Biochemist: The target is an ANTAR domain-containing protein from Gammaproteobacteria.

Its sequence: MTQKKLLLVSSNEKNLDRLSNILIKANCDVQTAESKEQALLISDQFTPDLVLLDNTYYNDDGSDLTQGLFESGTLFLFICQHEIEKISLTSNNPDKLLDLLPDINITLKWATDIRRLKETEQRYSKAIQTGRVVDVVIGILMERHNLQRESAFELLRQRARSERVQLRILAQEILDAEEKINAIRPK

The starting minibinder: SLEETKEELIRLINELLENPKDDTIRKLSKITGKDGDKYVDDYKSGKISAVKLIMRLRYDMNMFLAKNS

A model of the two together, with the target as the first chain:
């Protein structure tokens, strides 16, 4: 089971220490930040699975921190400052921490699901883009040589085999070359 | 209650992760006070991906819960 990476952000050092100790005991890899600037720097290097923010970072319009986390695709969860203090007062009773841990656990599960969905979308987008380039180049060959689509496709395939390159690589090279020619235009 | 609302938001996020339905997007947005019709239009037109939609709705959920805590 992969150790989860958590970043805790609070200007209250006492709350950071208390929550950090609890999460380390729960087998999490924990780093802390005392400011939004430190949080963004650490988030970039540490790449946390989840950022825990105390409510002092809440802003109706969003803050530089929450917007930066959103743009980088990092999930975050607000924790009330009084809840952190309450947990601190019961730090030798781990059962009361279970209320906080279910929210963290659910959010960490979502982070995993979203990462998998993102990877799937990227593979699908790459596959679609590859097919589109080949189709464009087939169209170019059809026009230049007055060929039917099947003949243009076979011509491209035969050339890719003879050059020992993948079809998509050859198609991209042809498209790049045509774009360079098209960029050289008469005044 | 806020706890019941939170449980409903969690259920709706789980539905989105399985399948981004228009009705689910609109229900989430209604609870968080956001324009669900805009989100649906952006998603269907391809302006935003399913990942970006879920991240945005999750962001809205966080902001709503923080505001009402």
């Amino acid at each position: 089971m992969t150790q989860k990476k958590l970043l805790l952000v609070s200007s209250n050092e006492k709350n950071l220490d208390r929550l950090s100790n609890i999460l380390i005991k729960a087998n999490c890899d924990v780093q802390t930040a005392e400011s939004k600037e430190q949080a963004l720097l650490i988030s970039d290097q540490f790449t946390p699975d989840l950022v825990l923010l105390d409510n002092t970072y809440y802003n109706d319009d969003g803050s530089d921190l929450t917007q930066g986390l959103f743009e980088s695709g990092t999930l975050f969860l607000f924790i009330c400052q009084h809840e952190i203090e309450k947990i601190s007062l019961t730090s030798n009773n781990p059962d009361k921490l279970l209320d906080l841990l279910p929210d963290i656990n659910i959010t960490l599960k979502w982070a995993t699901d979203i990462r998998r969905l993102k990877e799937t979308e990227q593979r699908y987008s790459k596959a679609i883009q590859t097919g589109r380039v080949v189709d464009v180049v087939i169209g170019i060959l059809m026009e230049r040589h007055n060929l039917q689509r099947e003949s243009a496709f076979e011509l491209l395939r035969q050339r890719a085999r003879s050059e020992r390159v993948q079809l998509r690589i050859l198609a991209q090279e042809i498209l790049d070359a045509e774009e360079k020619i098209n960029a050289i235009r008469p005044k | 209650s806020l706890e019941e609302t939170k449980e409903e938001l969690i259920r709706l996020i789980n539905e989105l992760l399985e399948n981004p339905k228009d009705d689910t997007i609109r229900k989430l947005s209604k609870i968080t006070g956001k324009d669900g019709d805009k989100y649906v239009d952006d998603y269907k037109s391809g302006k935003i991906s399913a990942v970006k939609l879920i991240m945005r709705l999750r962001y809205d959920m966080n902001m709503f819960l923080a505001k009402n805590s």

Structural biologist: All the structures and binding effects here are computational predictions, not experimental measurements.

Biochemist: What does the first step, L17M/M63Q, do?

Structural biologist: Predicted affinity decreases sharply. In the starting design, our template for now, binder Leu17 in helix 1 lies against target Trp110 and Asp113, while Met63 in helix 4 meets target Tyr58 and Phe78. A polar glutamine may suit those rings poorly, but the variant cannot be placed reliably on the target, so its contacts offer no explanation.

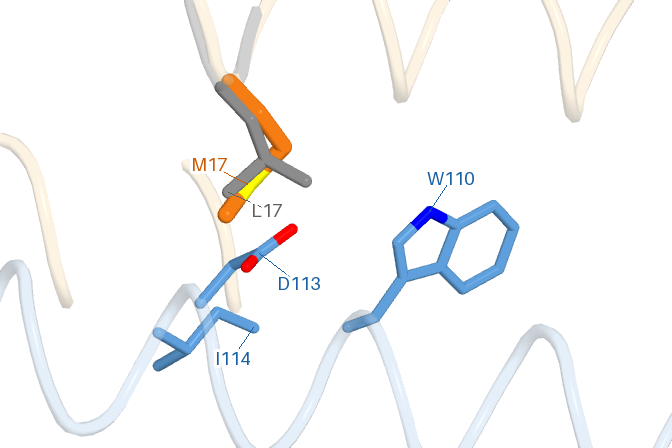
L17M near target Trp110, Asp113 and Ile114, with the variant overlaid on the earlier design's pose (old side chain gray, new orange, target residues blue). Dashes in these pictures mark polar contacts in a single prediction; the text counts only contacts that most of the models share.

Biochemist: What about N62D/K67L, both in helix 4?

Structural biologist: The pair is predicted to impair binding. Binder Asn62 hydrogen-bonds to the backbone of target Phe76, whereas aspartate, which cannot donate a hydrogen bond, only grazes target Leu77 and Phe78. Leu67 fails to keep the lysine's contact with target Tyr58. The binder also shifts, losing hydrogen bonds to target Thr66 and Glu121.

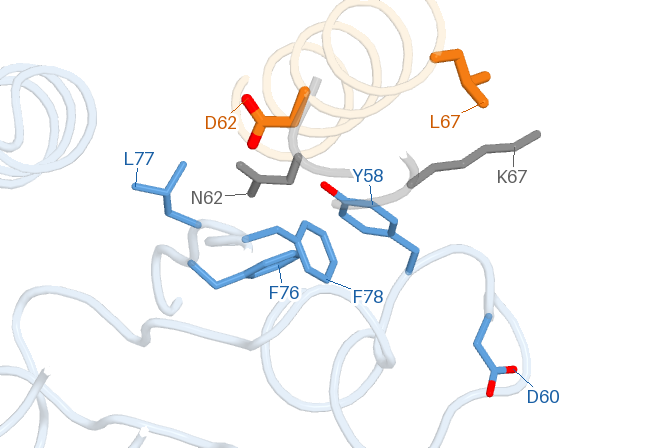
N62D/K67L with target Tyr58, Phe76, Leu77 and Phe78.

Biochemist: And M55V/Y59L/K67S in the same helix?

Structural biologist: Predicted binding is much weaker. In the template, Met55 reaches target Gly73, Leu75 and Ile114, Tyr59 covers target Thr66, Phe70 and Phe76, and Lys67 meets target Tyr58. All three replacements are smaller and may leave these surfaces uncovered, although the modelled arrangement is too uncertain to tell.

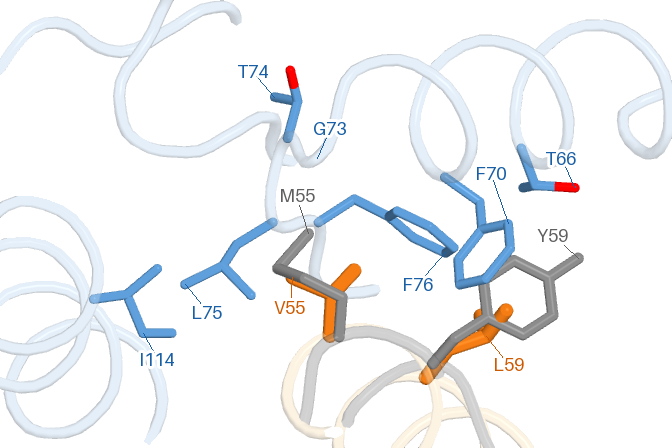
Y59L and M55V among target Thr66, Phe70, Leu75, Phe76 and Ile114.

Biochemist: How does L17M/I54T/Y59H fare?

Structural biologist: It is predicted to diminish binding greatly. Binder Met17 trades target Trp110 for Ile114, and Thr54 still touches that isoleucine, though with a more polar side chain. His59 stays against target Phe70 and Phe76 but loses both the packing and the hydrogen bond that tyrosine makes with Thr66. Poorer nonpolar coverage is a plausible cause, though no one substitution is isolated.

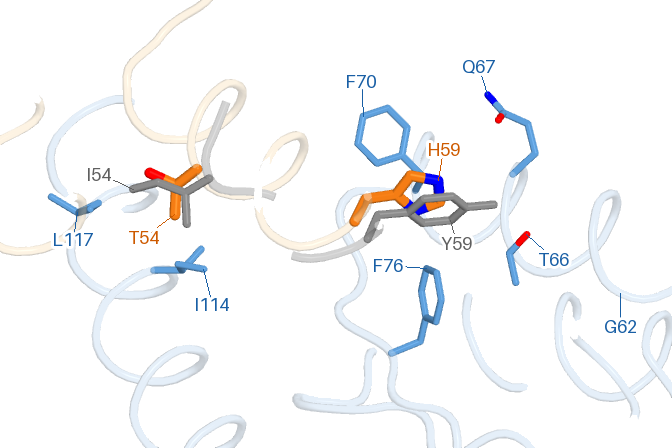
Y59H and I54T beside target Thr66, Phe70, Phe76 and Ile114.

Biochemist: What happens with I13V/A50R/Y59F?

Structural biologist: Predicted affinity increases, and this becomes the template. Binder Phe59 gives up the hydrogen bond to target Thr66 yet still rests on Thr66, Phe70 and Phe76, suggesting that the ring matters more than the hydroxyl. Val13 keeps the contact with target Trp110. Arg50 only brushes target Leu117 and Glu121, where alanine makes a backbone hydrogen bond to the glutamate. Binder Met63 also picks up target Phe76. The credit belongs to the three substitutions jointly.

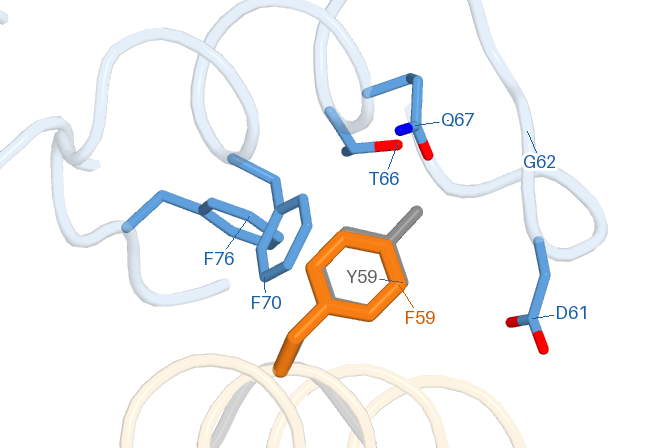
Y59F with target Thr66, Phe70 and Phe76.

Biochemist: Take N62Q/M63I next.

Structural biologist: These are predicted to improve binding, so both join the template. Binder Gln62 lies along the target strand at Phe76, Leu77 and Phe78, and hydrogen-bonds to the backbone of Phe78, where asparagine bonds to that of Phe76. The longer neutral amide may fit this strand better. Ile63 retains only target Phe78, giving up methionine's contacts with Tyr58 and Phe76, so more contact is not the whole story.

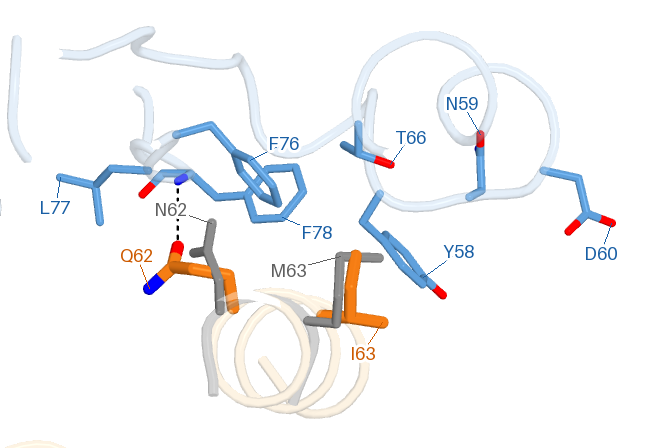
N62Q/M63I near target Tyr58, Phe76, Leu77 and Phe78.

Biochemist: Back in helix 1, what comes of N14D/L17A?

Structural biologist: There is a large decrease in predicted affinity. Binder Asp14 keeps asparagine's hydrogen bond to target Trp110 and adds a salt bridge to Lys109. Ala17, however, loses that tryptophan and hardly reaches target Asp113. Farther away, binder Arg50 lets go of target Leu117 and Glu121, and Met55 of Leu75. The pair may disturb how the binder sits, and a new salt bridge is no guarantee of a gain.

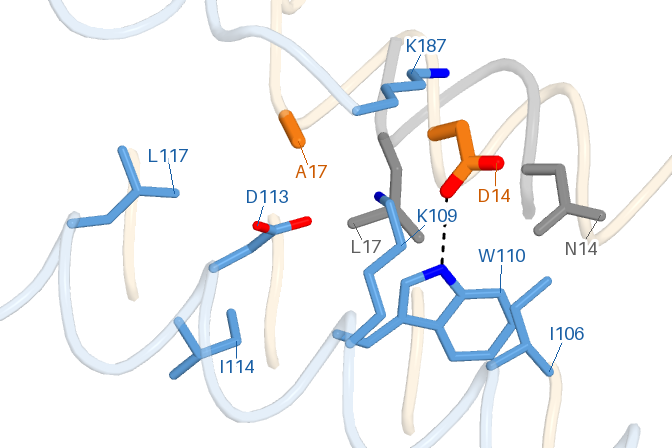
N14D/L17A facing target Lys109, Trp110 and Asp113.

Biochemist: What is the effect of V51Y/R58I in helix 4?

Structural biologist: Predicted binding is stronger, and both are carried forward. Binder Tyr51 covers target Leu117, Lys118 and Glu121 as valine does, though without the backbone hydrogen bond. Ile58 gives up arginine's hydrogen bonds to target Thr107 and the Phe76 backbone, and settles against Leu75 and Trp110. Binder Phe59 gains target Leu69 and Leu75, and Ile10 gains Ile106, while Arg50 and Gln62 each lose a hydrogen bond. I infer that nonpolar packing outweighs the lost polar contacts here.

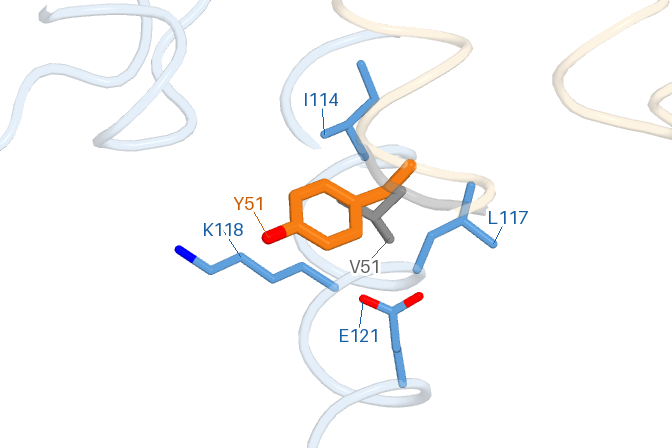
V51Y alongside target Ile114, Leu117, Lys118 and Glu121.

Biochemist: And if that template takes Y51F/R56E?

Structural biologist: The combination is predicted to impair binding severely. Binder Phe51 keeps tyrosine's partners and adds target Ile114, and Glu56 touches target Phe70 just as arginine does. Yet binder Ile58 loses target Leu75 and Trp110, and Phe59 loses Leu69. The charge reversal, close to target Glu71, might unsettle helix 4, but the local contacts do not establish that.

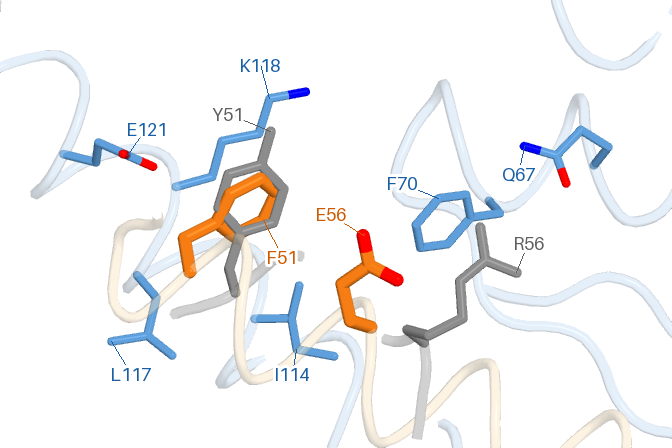
Y51F/R56E with target Phe70, Ile114, Leu117, Lys118 and Glu121.

Biochemist: How about I10S/K52W/Q62F?

Structural biologist: Predicted affinity decreases. Binder Ser10 keeps target Trp110 but loses Ile106. Trp52 stays against target Phe70 without lysine's hydrogen bond to its backbone. Phe62 leaves target Phe78 and reaches Thr107 and Trp110, while binder Ile58 again loses Leu75 and Trp110. The new ring may be competing with the isoleucine for space.

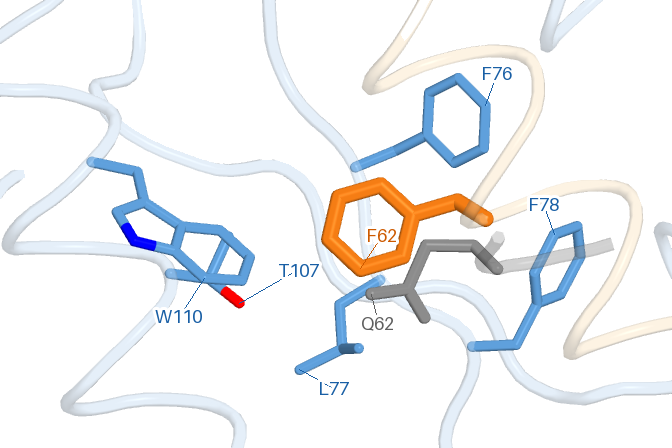
Q62F among target Phe76, Leu77, Phe78, Thr107 and Trp110.

Biochemist: What does K6H/N14L/K67W give?

Structural biologist: Far weaker predicted binding. In helix 1, His6 loses lysine's salt bridge to target Asp103, and Leu14 cannot replace asparagine's hydrogen bond to target Trp110. Binder Trp67 preserves the contact with target Tyr58, but Ile58 slips from Leu75 and Trp110 toward Ile114. The two polar links may help hold the binder in register.

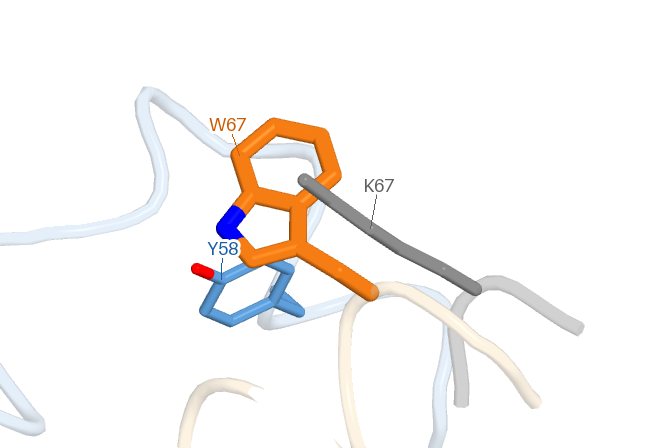
K67W next to target Tyr58.

Biochemist: Where does V13N/S49N/K52V leave us?

Structural biologist: It is predicted to diminish binding markedly. Binder Asn13 makes only glancing contact with target Trp110, and Ile10, Asn14 and Leu17 all lose that residue too. In the loop before helix 4, Asn49 lacks serine's hydrogen bond to target Glu121, and nearby Val52 has no lasting contact in place of lysine's with target Phe70. Helix 1 coming away from the tryptophan seems the likeliest cause.

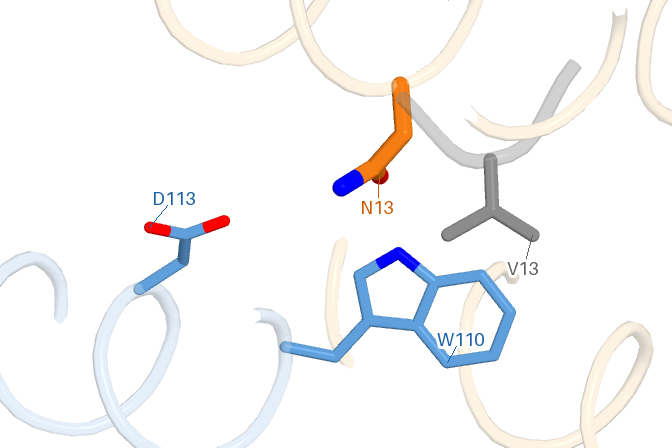
V13N near target Trp110 and Asp113.

Biochemist: What about Y51Q/I54G, early in helix 4?

Structural biologist: Predicted affinity is essentially unchanged, and the template stays. Binder Gln51 keeps target Leu117 and Lys118, exchanging Glu121 for Ile114, which Gly54 scarcely touches. Binder Ser49 loses its hydrogen bond to target Glu121, and Met55 gains Thr74. This end of the interface appears forgiving, though glutamine may partly cover for the missing isoleucine.

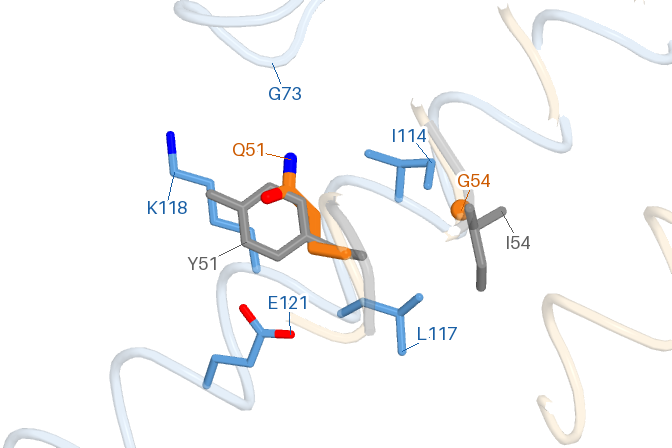
Y51Q/I54G with target Ile114, Leu117, Lys118 and Glu121.

Biochemist: And L17A/R56K?

Structural biologist: Predicted binding is about the same, so the template is kept. Binder Lys56 preserves both the positive charge and the contact with target Phe70. Ala17 again loses target Trp110 and only skims Asp113. That casts suspicion on Asp14 in the earlier N14D/L17A step, although the template has changed in between.

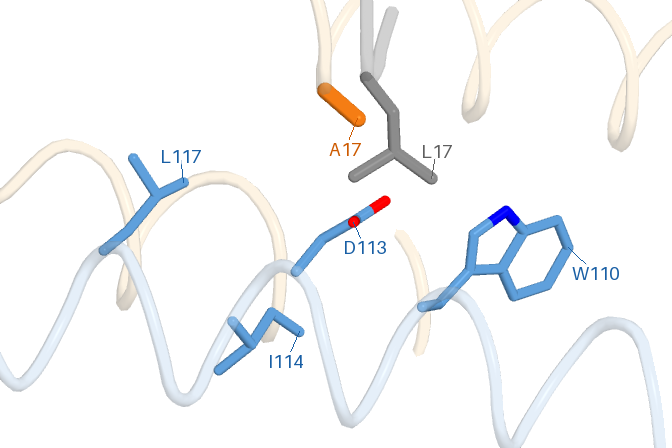
L17A beside target Trp110, Asp113, Ile114 and Leu117.

Biochemist: What does Y51L/F59W do?

Structural biologist: It is predicted to impair binding. Binder Leu51 swaps target Leu117 for Ile114 while keeping Lys118 and Glu121. Trp59 retains target Thr66 and Phe76 but loses phenylalanine's contacts with Leu69, Phe70 and Leu75, and binder Met55 also loses Leu75. The indole is probably too bulky to sit as phenylalanine does.

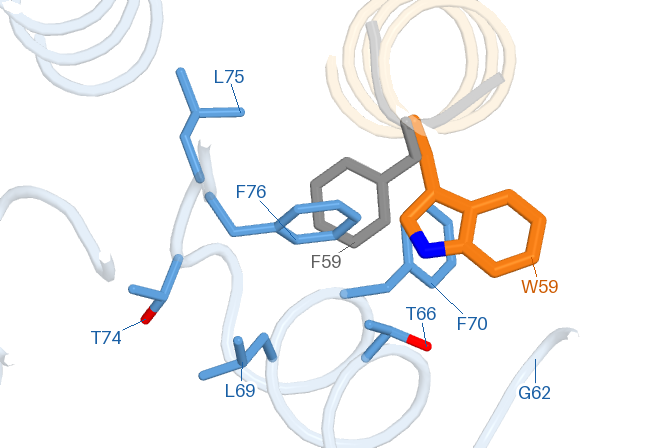
F59W among target Thr66, Leu69, Phe70, Leu75 and Phe76.

Biochemist: Which design comes out best overall?

Structural biologist: The template carrying I13V/A50R/V51Y/R58I/Y59F/N62Q/M63I. Its interface is modelled with confidence, and its predicted binding is much stronger than that of the starting design.

Its sequence: SLEETKEELIRLVNELLENPKDDTIRKLSKITGKDGDKYVDDYKSGKISRYKLIMRLIFDMQIFLAKNS

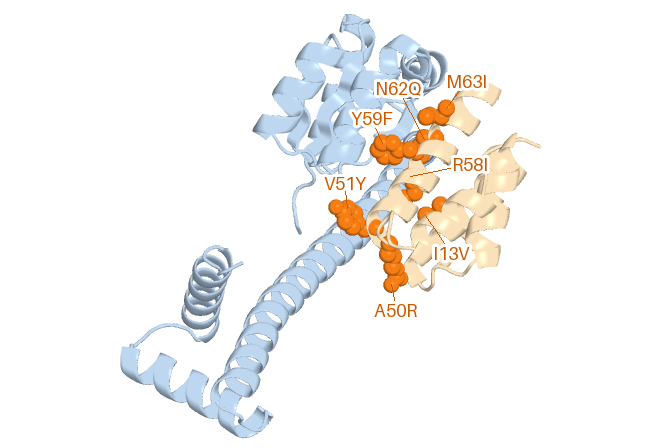
The whole final complex, with the target pale blue, the binder pale orange and side chains that differ from the start as orange spheres.

Biochemist: So what does this target want from a binder?

Structural biologist: The predictions favor a nonpolar center on helix 4, with the caveat that every substitution comes in combination. That means Met55 and Ile58 around target Leu75, and Phe59 against target Thr66, Leu69, Phe70, Leu75 and Phe76. Beside them, a neutral amide, Gln62, suits the target strand from Phe76 to Phe78. On helix 1, they favor aliphatic side chains at 10 and 13 against target Trp110, with Asn14 hydrogen-bonded to it and Lys6 paired with target Asp103. Near target Phe70, they favor keeping binder Lys52 and a positive residue at 56.

Binder positions 17, 51 and 54 can accept other side chains in some combinations. The predictions argue against acidic residues at 14, 56 and 62, polar ones at 10 and 13, phenylalanine at 62, and leucine, histidine or tryptophan at 59. Above all, they favor keeping target Trp110 and the patch around Leu75 covered.